A lone tryptophan sits on a helix of this helix-turn-helix DNA binding domain protein, in a patch it shares with leucines, isoleucines, histidines and glutamates. That protein is the target, and the binder is a nanobody.

Target sequence: MHLPGTPGPTLIDIYSALTLEERDALVPHLIGDTSADWLASILRIHGHDVSATTIRTYRRSLRQEGGSSERAA

Starting nanobody: EVQLVESGGGVVQPGGSLRLSCAASGFTISRYAMYWYRQAAGIERELIASIGKNGGTYYVDSVKGRFTISRDNSENTMYLQMNSLRAEDTGLYYCASSRGLLRVLLNSGDYWGQGTLVTVSS

Backbone model:
């Protein structure tokens, strides 16, 4: 499984460091409605330095590329 | 045998304070990320606060500024100080632990307590 869209280097690095099971569990949180602040803090607690802004920016890029129903970031 | 035991719940008036404890046995809490969850009636259990191995903390917006998570590694106990309590804080409060990101992402800790009830009523 790969990260959809065009993730930036921080998310690519985090994803690459995860096990297959962790990747499968992470993607729904990244692309879904999970709080960006929560997700960033959980990732940092487990050793993956990332900001909520990075997650919001990635989600915004998916909306622009996907062309599906509109959601606020 | 691994156990997490919550205590400190009770009935309190709005604006009051409670301090919850989560005493761990069978493992060393300093090696785990530790979490507080709460569950109101008819609602899914929600993460409200967490503390990492390095002391980093997270709080959901609804409790930020009012609740403080901490731990005492010498007592192998985690705490949640709850101030300025509101009716919406009523619920069953659980502590949980996880060594792995996977378990947290699946809303599934390695170990869970039985919960302690907090009731905020006027």
């Amino acid at each position: 499984m790969h990260l959809p869209g065009t993730p930036g280097p921080t998310l690519i690095d985090i994803y690459s460091a995860l096990t297959l099971e962790e990747r499968d569990a992470l993607v729904p949180h990244l692309i879904g409605d999970t709080s960006a602040d929560w997700l960033a803090s959980i990732l940092r607690i487990h050793g993956h330095d990332v900001s909520a802004t990075t997650i919001r920016t990635y989600r915004r890029s998916l909306r622009q590329e996907g062309g599906s129903s509109e959601r606020a970031a | 045998e691994v156990q997490l035991v919550e205590s400190g719940g009770g009935v309190v008036q709005p604006g009051g304070s409670l301090r919850l404890s989560c005493a761990a046995s069978g493992f060393t809490i300093s090696r785990y990320a530790m979490y507080w969850y709460r569950q109101a009636a008819g609602i899914e259990r929600e993460l409200i606060a967490s503390i990492g191995k390095n002391g980093g903390t997270y709080y959901v917006d609804s409790v930020k500024g009012r609740f403080t998570i901490s731990r005492d590694n010498s007592e192998n106990t985690m705490y949640l100080q709850m101030n300025s309590l509101r009716a919406e804080d009523t619920g069953l409060y659980y502590c949980a632990s996880s060594r792995g990101l996977l378990r947290v992402l699946l809303n599934s800790g390695d170990y869970w307590g039985q919960g302690t009830l907090v009731t905020v009523s006027s």

Every complex here is a computer model, and every outcome is predicted from such models, not measured. Numbering runs sequentially along each chain, without an antibody scheme. All edits are to the nanobody, whose binding loops are CDR1, CDR2 and CDR3.

## Variant 1

The starting nanobody has no reliable placement on the target, so its contacts are unknown. What do Y58->L in CDR2 and L105->M in CDR3 do?

Prediction: The modelled interaction gets weaker. The placement remains uncertain, leaving no contacts to explain why, and the starting design stays.

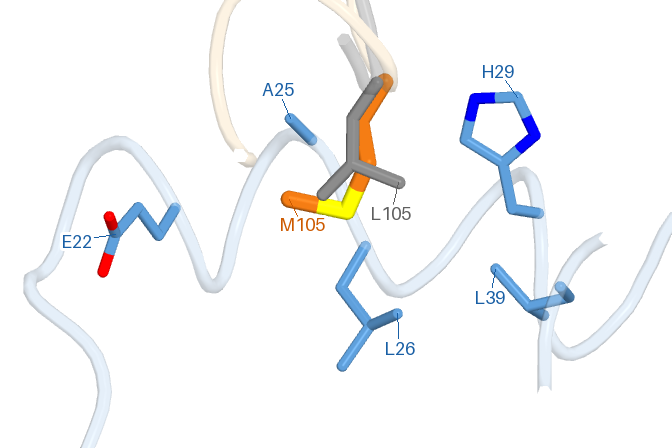
L105->M, with the old side chain gray, the new one orange, and target E22, A25, L26, H29 and L39 blue. Only one of the repeated predictions is pictured each time, with dashes for its possible hydrogen bonds; the description keeps to bonds found in a majority of the models.

## Variant 2

From the same start, what about G56->A in CDR2 with S98->A and L102->D in CDR3?

Prediction: The edits are expected to stabilize the complex, and all carry forward. The nanobody now has a defined position. Its D102 rests against target E21 and E22, despite sharing nearby E22's negative charge. A56 grazes target R44 and I45, and A98 grazes target H46. No single edit can take the credit.

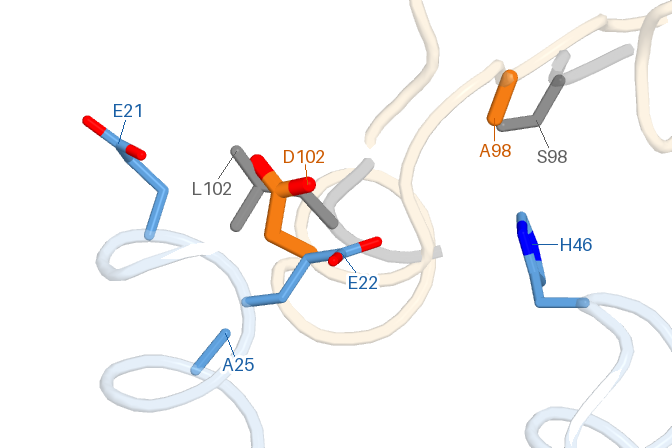
L102->D and S98->A with target E21, E22, A25 and H46.

## Variant 3

In CDR3, A98 brushes target H46, V104 lies against target I42, and N107 has no lasting contact. How do A98->S, V104->I and N107->G fare?

Prediction: This variant is predicted to bind more weakly and is dropped. The edited positions keep the same contacts, which leaves the loss unexplained.

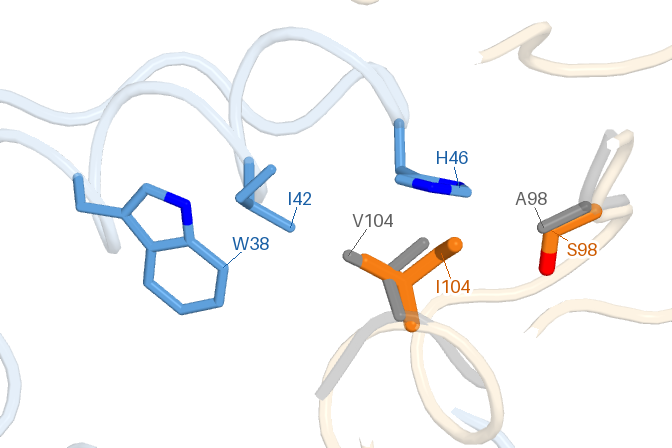
V104->I and A98->S with target W38, I42 and H46.

## Variant 4

CDR3's G100 skims target E22 and H46. What happens with G100->R?

Prediction: The edit destabilizes the modelled complex, and the nanobody's placement becomes uncertain. Arginine could in principle pair with glutamate, but this spot may lack room for it.

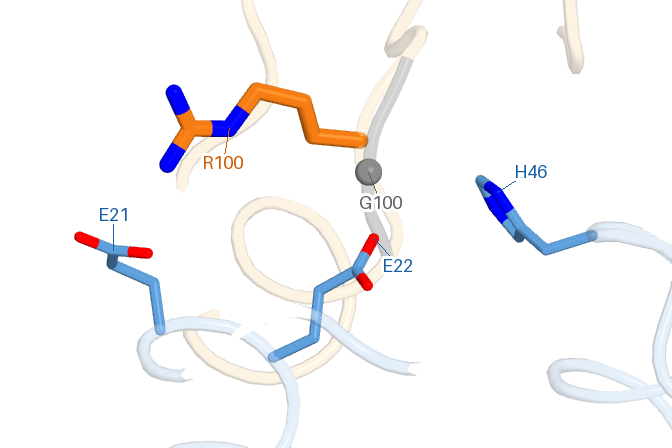
G100->R with target E21, E22 and H46.

## Variant 5

Nanobody V104 sits against target I42. What does V104->I do alone?

Prediction: Computed binding is weaker, with no dependable pose, so valine stays. The extra carbon may be hard to accommodate in this version of the loop.

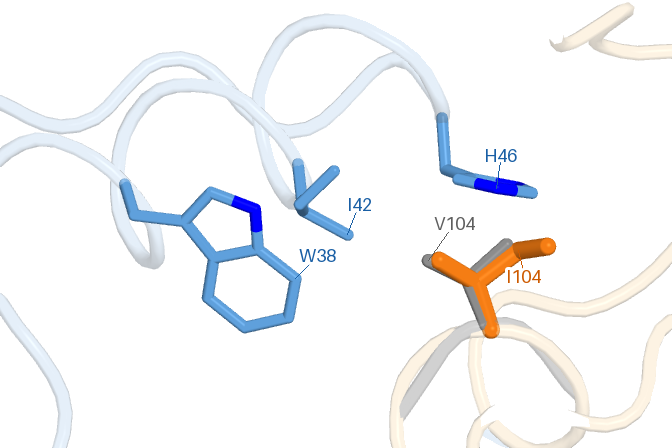
V104->I with target W38, I42 and H46.

## Variant 6

G109 in CDR3 makes no consistent contact with the target. Does G109->L matter?

Prediction: The modelled interaction gets stronger, making this the best design so far. L109 has no lasting contact either, but nanobody L101 now meets target L18 and L43, and nanobody L106 meets target A25. Nanobody L47 leaves target W38. Replacing a flexible glycine may reshape the loop and seat its other residues better.

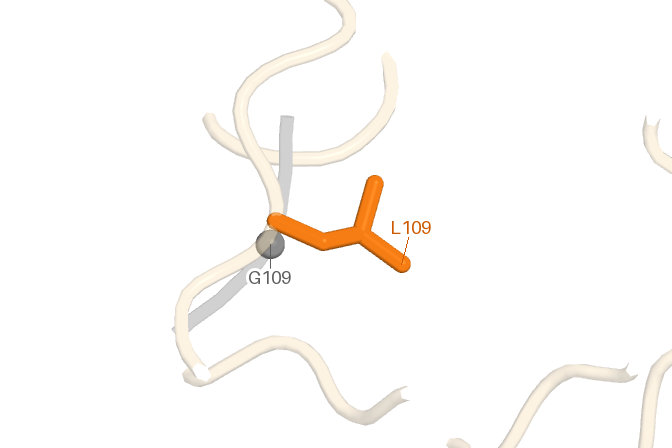
G109->L, with no target residue close enough to draw.

## Variant 7

Nanobody D102 touches target E21 and E22. Nanobody L105 nestles among target A25, L26, H29 and W38, with a backbone hydrogen bond to H29. What follows from D102->F and L105->I?

Prediction: The pair is predicted to destabilize the complex greatly, and no reliable pose remains. Phenylalanine's bulk or isoleucine's branching next to the backbone could be responsible.

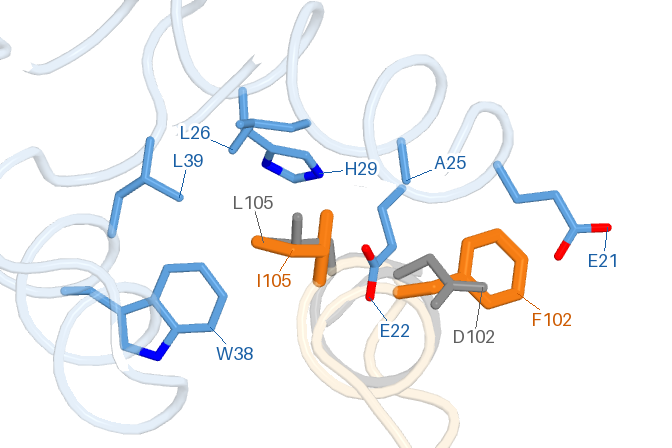
L105->I and D102->F with target residues including E21, E22, H29 and W38.

## Variant 8

Nanobody D102 holds a negative charge beside target E21 and E22. What if D102->L removes it?

Prediction: Modelled binding is about the same, so aspartate stays. Leucine touches both glutamates too. Nanobody L101 gains a backbone hydrogen bond to target H46 but loses packing with target L18 and E22, while H46 trades nanobody A33 for V104. These shifts may offset any relief from charge repulsion.

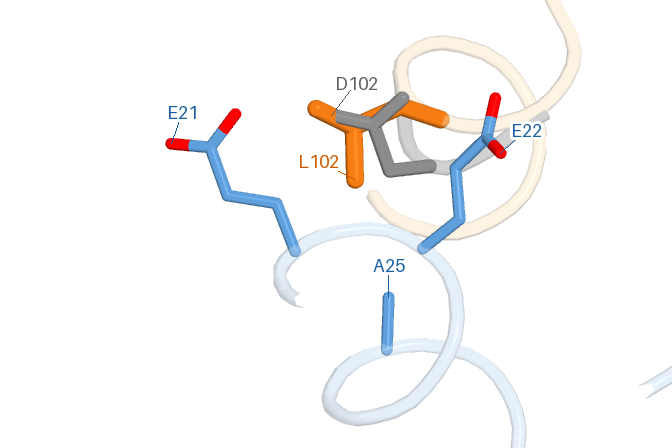
D102->L with target E21, E22 and A25.

## Variant 9

CDR2's S50 and T57 graze target I45, while CDR3's G100 skims target E22 and H46. What comes of S50->N, T57->E and G100->S?

Prediction: The modelled interaction gets much weaker. N50 presses on target I45, which loses nanobody Y58. E57 has no stable contact, and S100 only brushes target H46. Nanobody Y35 and L47 gain packing with target I42 and W38, respectively. Crowding around I45 is one possible cause, but the edits cannot be separated.

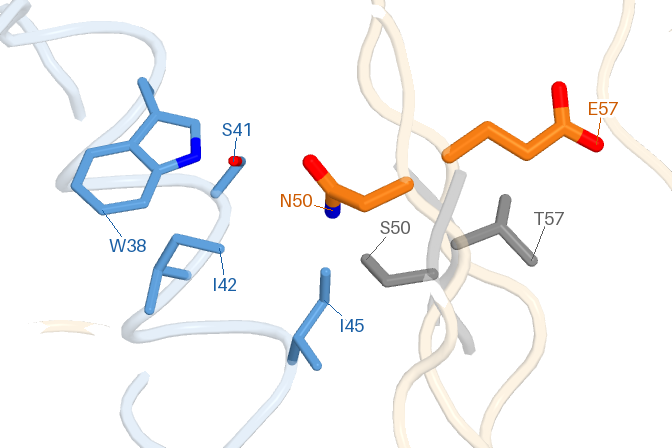
S50->N and T57->E with target W38, S41, I42 and I45.

## Variant 10

CDR2's G52 just reaches target I45. How does G52->N change things?

Prediction: The variant is predicted to bind far more weakly, even though N52 lies against target I45 and hydrogen-bonds to its backbone. The contacts do not explain this. Perhaps the loop needs glycine's small size or backbone freedom.

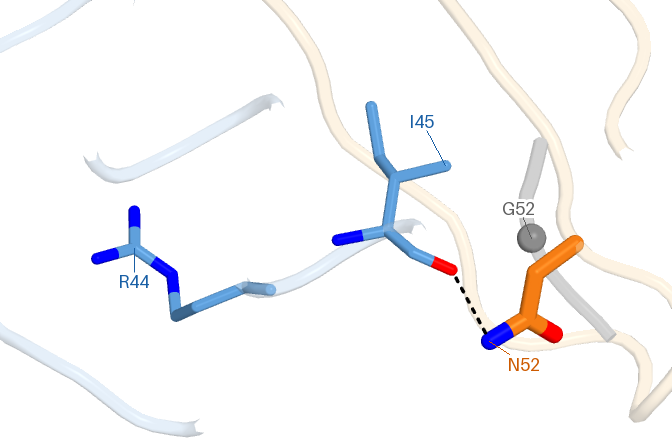
G52->N with target R44 and I45.

## Variant 11

Nanobody L105 occupies the space between target A25, L26, H29 and W38. What does L105->Y do there?

Prediction: It sharply destabilizes the computed complex, leaving no trustworthy placement. A rigid ring with a polar tip probably fits poorly where leucine sat.

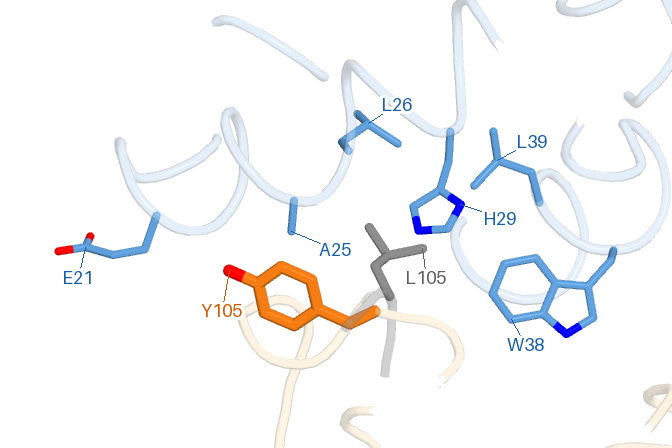
L105->Y with target residues including A25, L26, H29 and W38.

## Variant 12

CDR3's L101 contacts target L18, E22, I42, L43 and H46, with a backbone hydrogen bond to E22. Nanobody L105 still sits by target H29 and W38. What about L101->I with L105->G?

Prediction: Expected binding is much weaker, and the pose is unresolved. Deleting the side chain at 105 is a plausible cause, though the edit at 101 may contribute.

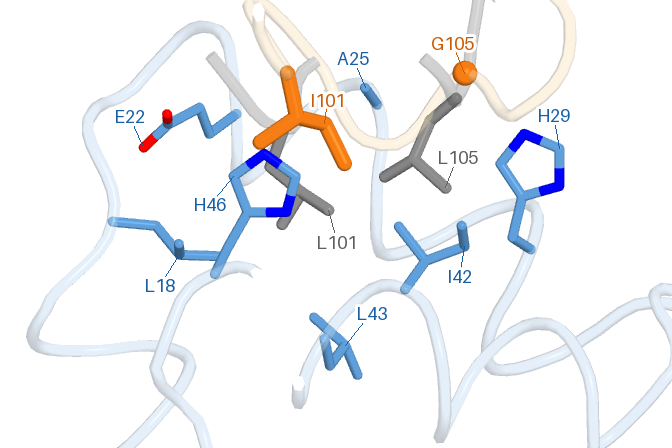
L101->I and L105->G with target residues including L18, E22, H29 and H46.

## Variant 13

With L109 in place, nanobody V104 touches target W38 and I42. How does V104->I fare in this setting?

Prediction: The nanobody is predicted to bind more tightly and becomes the best design so far. I104 lies against target I42 and H46. The same edit hurt in variant 5, and only G109->L distinguishes the two backgrounds, suggesting that it repositions the loop to accept isoleucine.

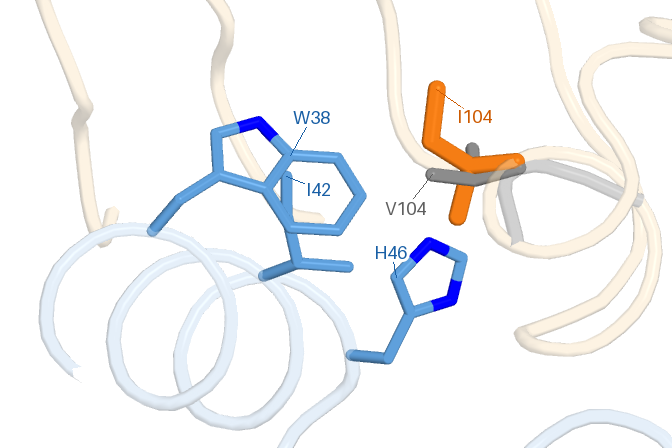
V104->I with target W38, I42 and H46.

## Variant 14

CDR2's G55 has no persistent target contact, and CDR3's L106 rests on target A25. What is the effect of G55->L with L106->N?

Prediction: Together they stabilize the modelled complex, and both are kept. L55 finds no steady partner, and N106 only grazes target A25. Nanobody N54 gains a hydrogen bond to the backbone of target R44, nanobody L101 gains packing against target I42, and nanobody I104 leaves target H46. The benefit may be indirect, and either edit could supply it.

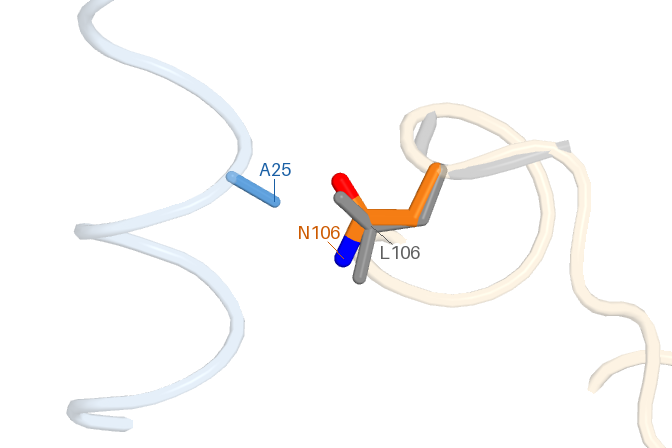
L106->N with target A25.

## Variant 15

Nanobody S50 now presses on target I45, and nanobody L101 sits among target L18, E22, I42, L43 and H46. Where do S50->G and L101->F lead?

Prediction: The modelled interaction is about as strong, and neither edit is kept. G50 only brushes target I45. F101 loses target I42, adds target L26 and H48, and moves its backbone hydrogen bond from E22 to H46. Neighbouring contacts also shift, so gains and losses may cancel.

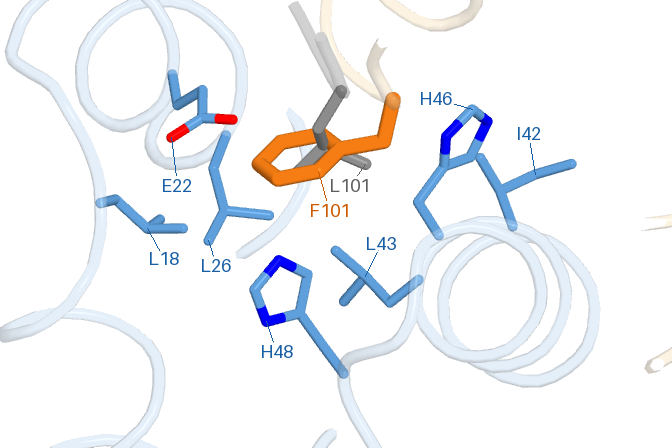
L101->F with target L18, E22, L26, I42, L43, H46 and H48.

## Variant 16

Nanobody L105 remains against target A25, L26, H29 and W38. What happens with L105->T?

Prediction: The variant is expected to bind much more weakly and has no settled pose. Threonine is shorter and more polar, and probably cannot reproduce leucine's fit.

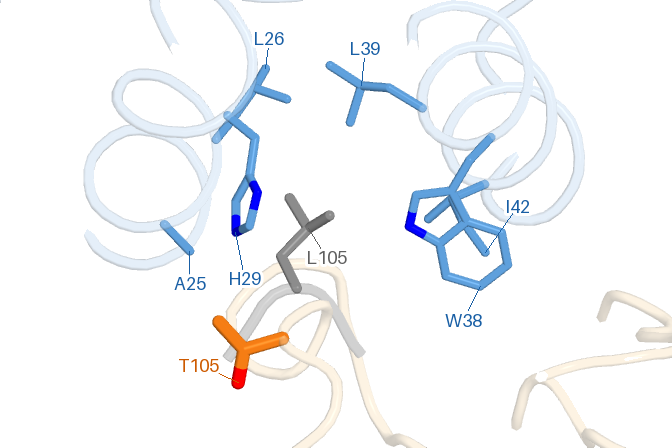
L105->T with target A25, L26, H29, W38, L39 and I42.

## Variant 17

CDR2's Y58 lies across target W38, S41 and I45. What if Y58->G removes its ring?

Prediction: Computed binding is essentially unchanged, and tyrosine stays. G58 only skims target S41 and I45, and nanobody I104 loses a contact with target W38. The ring apparently contributes less than its contacts suggest.

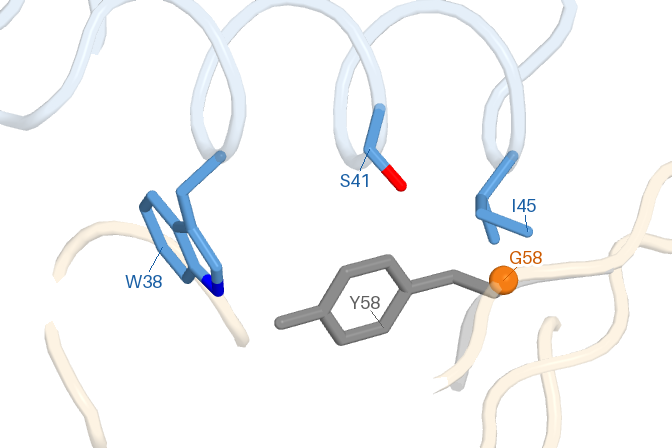
Y58->G with target W38, S41 and I45.

## Variant 18

CDR2's I51 lightly touches target I45, which nanobody Y58 also covers. What does pairing I51->V with Y58->G do?

Prediction: The modelled interaction holds about level, and neither edit carries forward. V51 still grazes target I45, while G58 brushes target S41, R44 and I45. Nanobody Y35 gains packing against I45, perhaps making up for the missing ring.

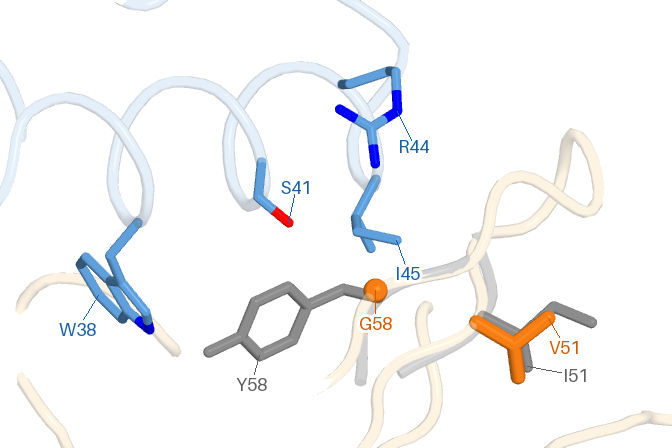
Y58->G and I51->V with target W38, S41, R44 and I45.

## Variant 19

Nanobody G52 makes glancing contact with target I45. How does G52->Y turn out?

Prediction: The edit is predicted to destabilize the complex severely, with no reliable placement. As with asparagine, the likely difficulty is that this position needs glycine's compactness or flexibility.

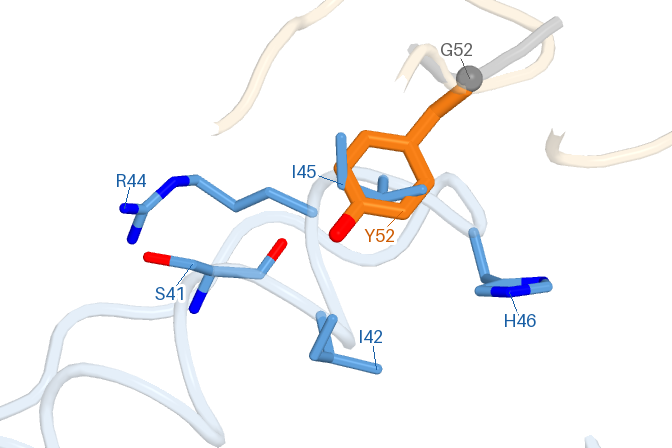
G52->Y laid onto the earlier design's pose, with target S41, I42, R44, I45 and H46.

## What this target wants

The best design overall is variant 14, predicted to bind far more tightly than the start and modelled with a confident interface. It carries G55->L, G56->A, S98->A, L102->D, V104->I, L106->N and G109->L.

Final nanobody: EVQLVESGGGVVQPGGSLRLSCAASGFTISRYAMYWYRQAAGIERELIASIGKNLATYYVDSVKGRFTISRDNSENTMYLQMNSLRAEDTGLYYCASARGLDRILNNSLDYWGQGTLVTVSS

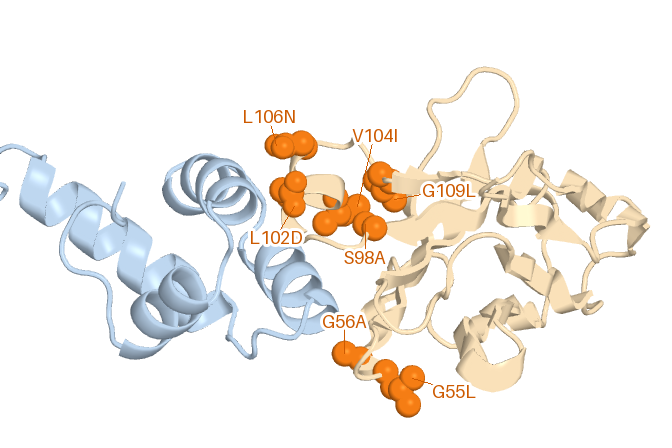
The final complex, with the target pale blue, the nanobody pale orange, and side chains that differ from the start as orange spheres.

The predictions favor hydrophobic CDR3 side chains fitted against the target's helices. Leucine at nanobody position 105 meets target A25, L26, H29 and W38, and every variant replacing it does worse. Position 101 suits a large nonpolar side chain near target L18, L43 and H46: leucine, or phenylalanine when paired with S50->G. Position 104 covers target W38 and I42, favoring isoleucine over valine only once leucine replaces glycine at 109. Position 102, beside the target's glutamates, accepts aspartate or leucine.

The other loops complete the modelled interface. CDR1's A33 rests on target H46, to which nanobody Y35 hydrogen-bonds. CDR2's S50, A56 and Y58 gather around target I45, although the Y58 ring appears dispensable, and nanobody N54 hydrogen-bonds to the backbone of target R44.

The predictions favor keeping glycine at nanobody positions 52 and 100. They argue against asparagine or tyrosine at 52, arginine at 100, and tyrosine or threonine at 105. They also favor judging an edit within its whole loop, since a new hydrogen bond can accompany a loss and a residue with no steady target contact can bring a gain.